# Mutating a minibinder against an EthD domain-containing protein

The target was an EthD domain-containing protein from Auricularia subglabra.

Target sequence: MPQLVKLSLYIKRKEGVSMEFFHKHWSGEHAKIIMGLPIAQKVLVKYCQYHVNSQQLAALSAITKPVHFDGVAEFWGRSYEDLAAFISDPEFIRLVWPDGEKFLDTAASEAFIGYEAVKHEVKVESEM

Starting binder: SEERRREAQRIYERFKPYMELYKREMGKSYPFWARILLQLFYEAVVHKYGEEGLRLYRRLVRVARR

Backbone model:
Amino acid sequence: MPQLVKLSLYIKRKEGVSMEFFHKHWSGEHAKIIMGLPIAQKVLVKYCQYHVNSQQLAALSAITKPVHFDGVAEFWGRSYEDLAAFISDPEFIRLVWPDGEKFLDTAASEAFIGYEAVKHEVKVESEM
Amino acid sequence: SEERRREAQRIYERFKPYMELYKREMGKSYPFWARILLQLFYEAVVHKYGEEGLRLYRRLVRVARR
């Protein structure tokens, strides 16, 4: 099985945007735009959003170093070329880049590029 | 090798128009995405294709920063 590559975007909420709007827009309309792109159907293997619990994070700041991200966007692809094609697709640029400006502080956001080494995983298909 | 050089050049040619569009129309507004594209291009060519990849990466960085 080929090893997947991953782009992780550690994102910060834009100043003046409420936590409620940030999480709702990111999970809703922003994700809908991305998953509606033909390029996503062609090259994107997996897309996840990690939504940070800001209230619990503040409590942890007393005992750990502070973390200043509000979420992590995670994209898996079969190659770095495929992830680059995804981010640079004309429709991605036209629709996703501007939509991000509604809720992201991109100057405070960071990107990591790498891969995952899965050590354990089970299917959770028969849940409640 | 010659095959690696051709592959690196094909990847460069694929990215060049998007970086030129970025420079002309979107680069001042979306530096975050430009950095991500440069990082992805670096991983796609430099670590895989060595010296030729590095040369092409440097050319693309020049396009992106202009």

All structures and outcomes here came from computational prediction, and none was measured.

## Round 1

Carrying Y to W at binder position 30 and L to R at position 40, the predicted complex appeared far less stable than with the starting design, which remained the template. Both sites lay in helix 2, where Y30 had touched target W97, P98 and E101, and L40 had rested against target L83, A84, I87 and I113. The variant could not be placed reliably. A charge in that greasy patch was a plausible cause, though the two mutations were not separated here.

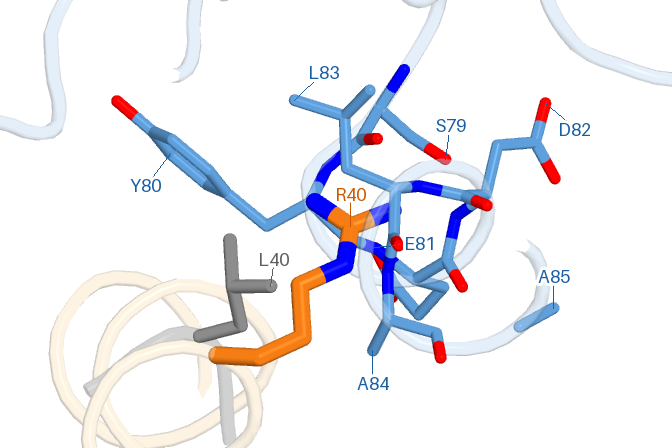
L to R at position 40, overlaid on the earlier pose near target Y80, L83 and A84, with the old side chain gray, the new one orange and target residues blue. Throughout, dashed lines are the polar contacts of just the one model drawn; only those that persist from model to model count as bonds in the text.

## Round 2

With Y to E at position 18, the variant was predicted to bind about as strongly as the template, which was kept. In helix 1, Y18 had touched target S88 and P90, while glutamate reached only S88. Other contacts shifted both ways, including a new hydrogen bond from binder Y22 to the target's I87 backbone. The aromatic ring seemed dispensable.

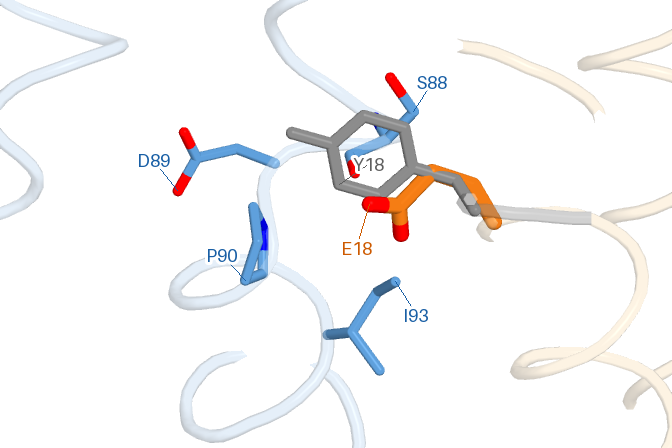
Y to E at position 18, beside target S88 and P90.

## Round 3

The short version for R to S at position 35: likely better binding, so this became the template. The arginine, in helix 2, had only grazed target T106 and S109, and serine made no lasting contact. No new interaction explained the gain.

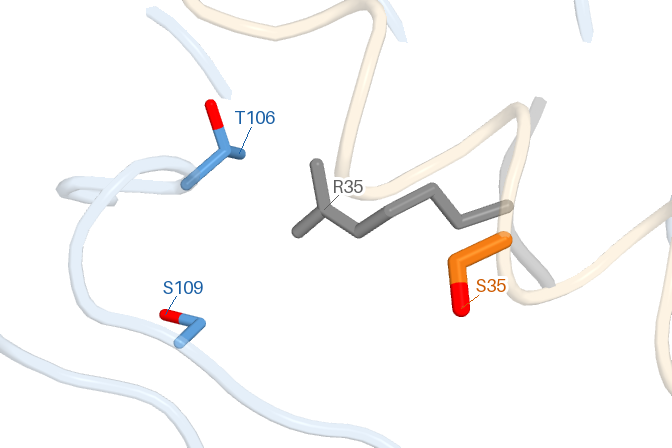
R to S at position 35, near target T106 and S109.

## Round 4

With S to P at position 29, the modelled complex looked less stable than the template's, and the mutation was dropped. Neither residue held a contact with the target, although binder E25 replaced Y22 against target W97. Proline lacks a backbone NH and restricts backbone geometry, so it may have disturbed the start of helix 2.

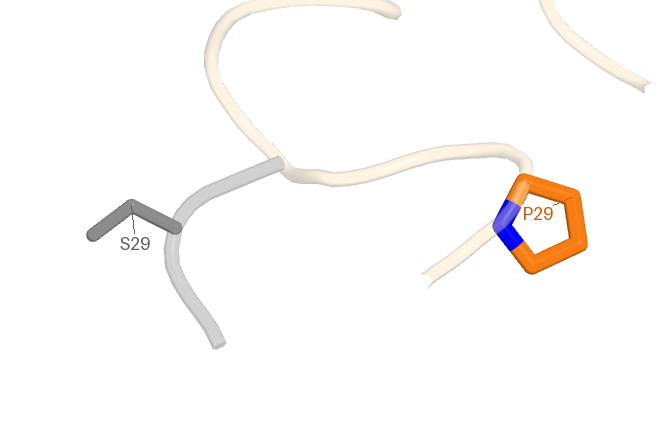
S to P at position 29, with the old binder overlaid on the new pose and no target residue near enough to draw.

## Round 5

The variant with F to R at position 32 and A to K at position 44 was predicted to bind far more weakly than the template. In helix 2, F32 had lain against target L9, T106, S109 and E110, and A44 against target Y80. No dependable pose emerged. Both mutations put long, charged side chains where nonpolar ones had fitted, and either could have been responsible.

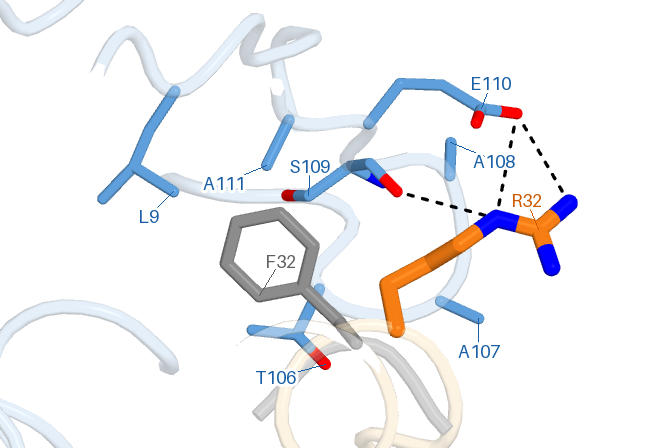
F to R at position 32, near target L9, T106, S109 and E110.

## Round 6

In short, L to K at position 40 likely meant far worse binding. The leucine had nestled among target L83, A84, I87 and I113, and with lysine the binder's placement became uncertain. This time the mutation stood alone, supporting the idea that these hydrophobic residues could not compensate a charge for the water it would shed.

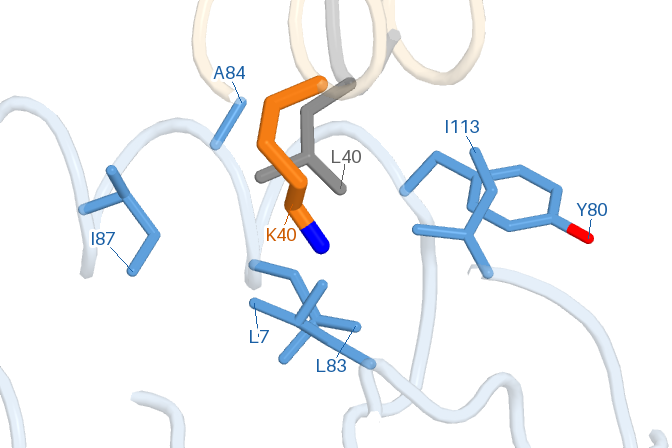
L to K at position 40, overlaid on the earlier pose among target L83, A84, I87 and I113.

## Round 7

Carrying M to V at position 26, the predicted complex appeared about as stable as the template's, and methionine stayed. Both side chains reached from helix 1 to target W97, suggesting that a smaller hydrophobic group could serve that ring equally well.

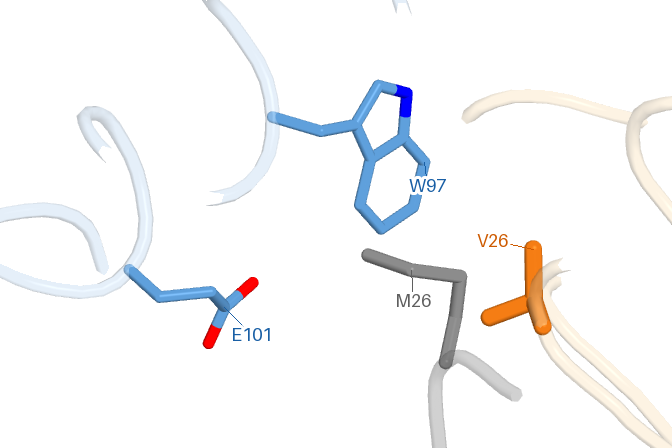
M to V at position 26, beside target W97 and E101.

## Round 8

The variant with I to F at position 11 was expected to bind less strongly than the template. Both residues touched target E81 from helix 1, so the contacts did not explain the loss. The larger ring may have fitted less comfortably within the binder itself.

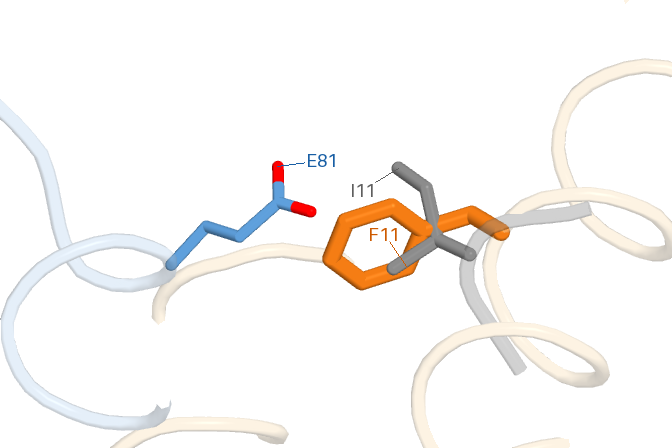
I to F at position 11, near target E81, with the old binder overlaid on the new pose.

## Round 9

For I to L at position 11, the forecast was worse binding, so isoleucine stayed. Leucine kept the contact with target E81, and binder Y30 even gained one with target P98. Since leucine matches isoleucine in size, shape may have mattered more than bulk, though the contacts offered no explanation.

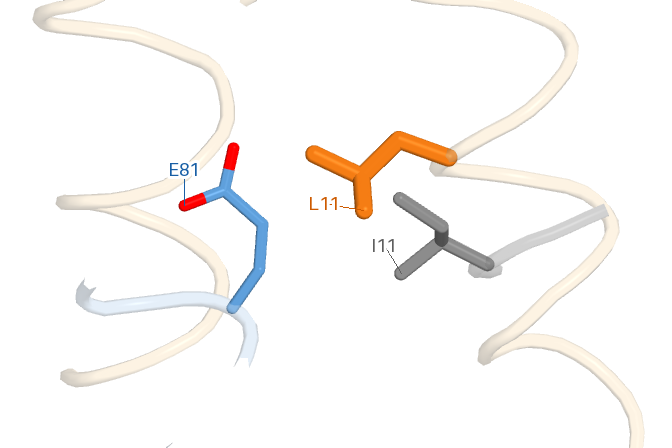
I to L at position 11, near target E81.

## Round 10

With I to D at position 36, the modelled complex appeared far less stable than the template's. From helix 2, I36 had met target I87 and the strand residues L7, L9 and A111. The aspartate variant had no convincing pose, probably because it traded that hydrophobic packing for a charge with no partner.

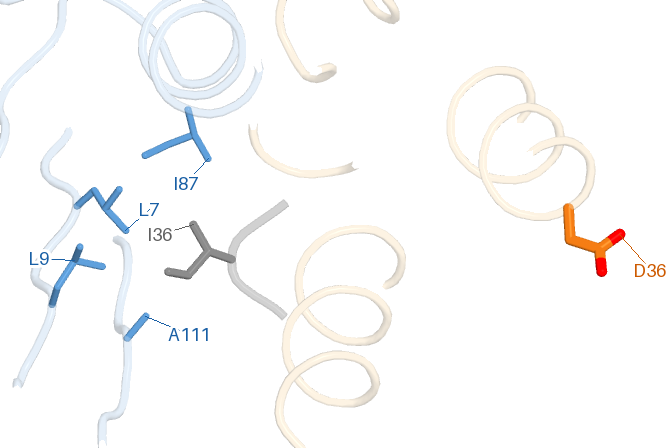
I to D at position 36, overlaid on the earlier pose among target L7, L9, I87 and A111.

## Round 11

With L to Q at position 40, the variant was predicted to bind less strongly than the template. Glutamine still touched target A84 and I113 but lost L83 and I87. Binder Y22 gained hydrogen bonds to target S88 and the I87 backbone, while other contacts lapsed, including binder F32 with target L9. A neutral polar group seemed less disruptive than lysine, yet still a poor match for this patch.

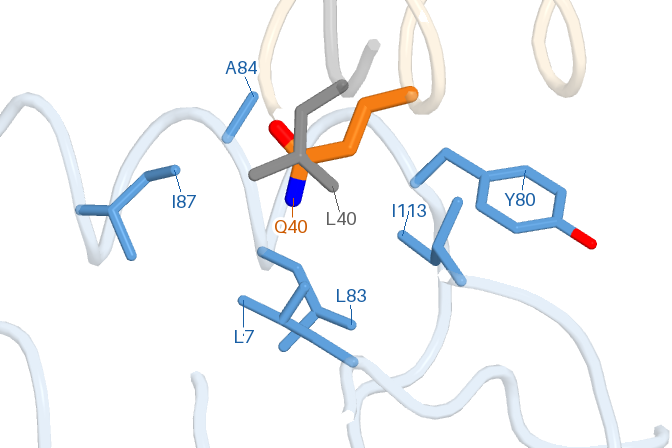
L to Q at position 40, among target L83, A84, I87 and I113.

## Round 12

The short version for F to R at position 15: likely far worse binding. F15, in helix 1, had covered target A84, and the arginine variant could not be positioned with any certainty. That small nonpolar surface presumably suited a ring better than a charge, and the ring may also have helped brace the binder's helices.

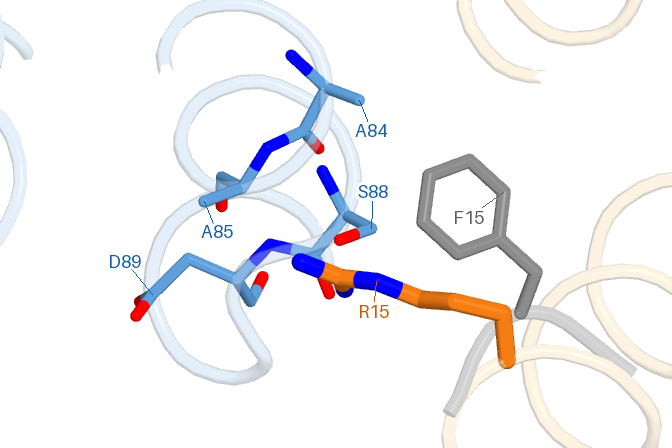
F to R at position 15, overlaid on the earlier pose near target A84, A85 and S88.

## Round 13

Carrying I to T at position 11 and K to E at position 48, the predicted complex looked less stable than the template's. Threonine lost the contact with target E81. In helix 2, K48 had formed a salt bridge with target E81 in the starting design, but neither it nor glutamate held a contact here. Lost packing or charge repulsion could have contributed, and the pair left that unresolved.

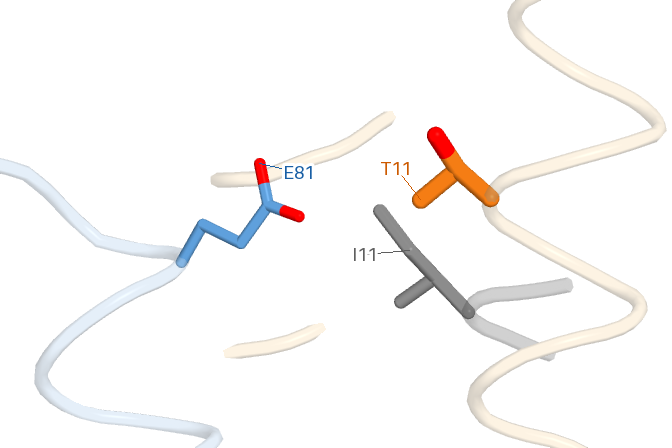
I to T at position 11, near target E81.

## Round 14

The variant with L to R at position 21 was predicted to bind far more strongly and became the template. From helix 1, leucine had touched only target I93. Arginine kept that, added target P90 and hydrogen-bonded to the target's S88 backbone. Binder Y22 also bonded to the target's I87 backbone, though a few contacts elsewhere disappeared. Arginine probably suited this spot because its stem could cover nonpolar surface while its tip reached a carbonyl.

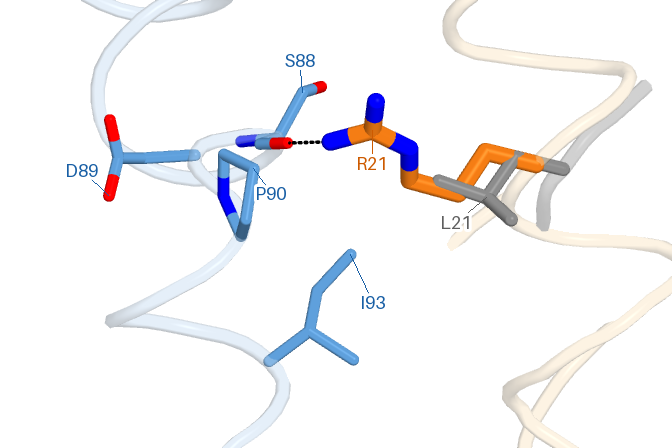
L to R at position 21, near target S88, P90 and I93, with the old binder overlaid on the new pose.

## Round 15

In brief, L to S at position 40 with A to G at position 44 likely gave worse binding, and neither was kept. L40 had contacted target Y80, L83, A84 and I113, and A44 had contacted target Y80. The smaller replacements only brushed that surface, and binder R21 lost its backbone hydrogen bond. Thinner packing or glycine's weak helix preference could have been to blame.

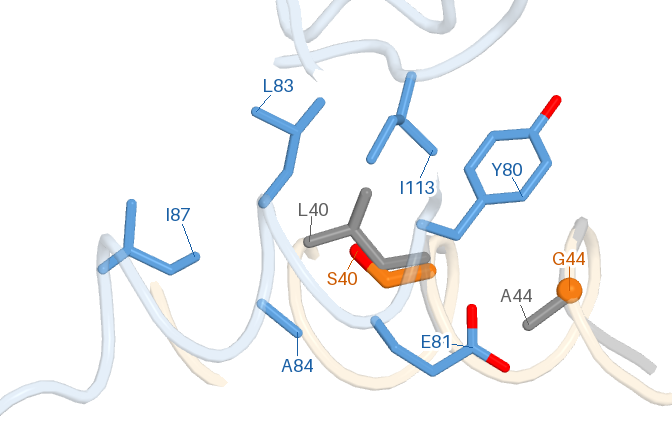
L to S at position 40 and A to G at position 44, near target Y80, L83, A84 and I113.

## Round 16

Carrying Y to R at position 18 and S to K at position 35, the modelled complex appeared more stable than the template's, and both mutations were kept. Y18 had touched target A84, A85 and S88. Arginine retained the last two and added a hydrogen bond to S88, while position 35 still made no lasting contact. Binder R14 gained a salt bridge with target E81, though binder R21 lost its bond to the target's S88 backbone. Arginine's extra interaction was suggestive, but neither mutation was tested alone.

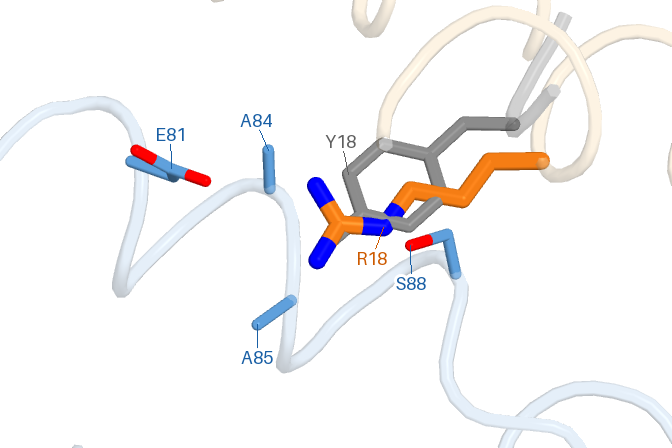
Y to R at position 18, near target E81, A84, A85 and S88.

## The final design

The best design came from round 16 and was predicted, in a confident pose, to bind far better than the start. It differed by Y to R at position 18, L to R at position 21 and R to K at position 35.

Final binder: SEERRREAQRIYERFKPRMERYKREMGKSYPFWAKILLQLFYEAVVHKYGEEGLRLYRRLVRVARR

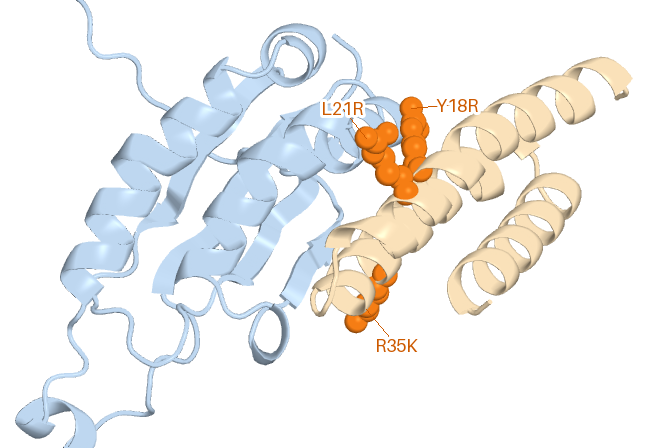
The final complex, with the target pale blue, the binder pale orange and side chains that differ from the start as orange spheres.

## What this target wants

The predictions favored a hydrophobic center on helix 2, with binder I36 against target L7, I87 and A111, and binder L40 against target Y80, L83, A84, I87 and I113. They also favored keeping binder F15 over target A84, and isoleucine at position 11. Binder F32 and W33 extended the nonpolar face, although F32 was changed only in a pair and W33 never. At position 26, methionine or valine served against target W97.

Along helix 1, the predictions favored long side chains with polar tips, most clearly arginine at position 21 beside target P90 and I93. Binder R18 bonding to target S88, Y22 to the target's I87 backbone and R14 to target E81 completed that edge, with their individual contributions unknown.

They argued against charges at binder positions 15, 36 and 40, even a neutral polar residue at 40, and proline at 29.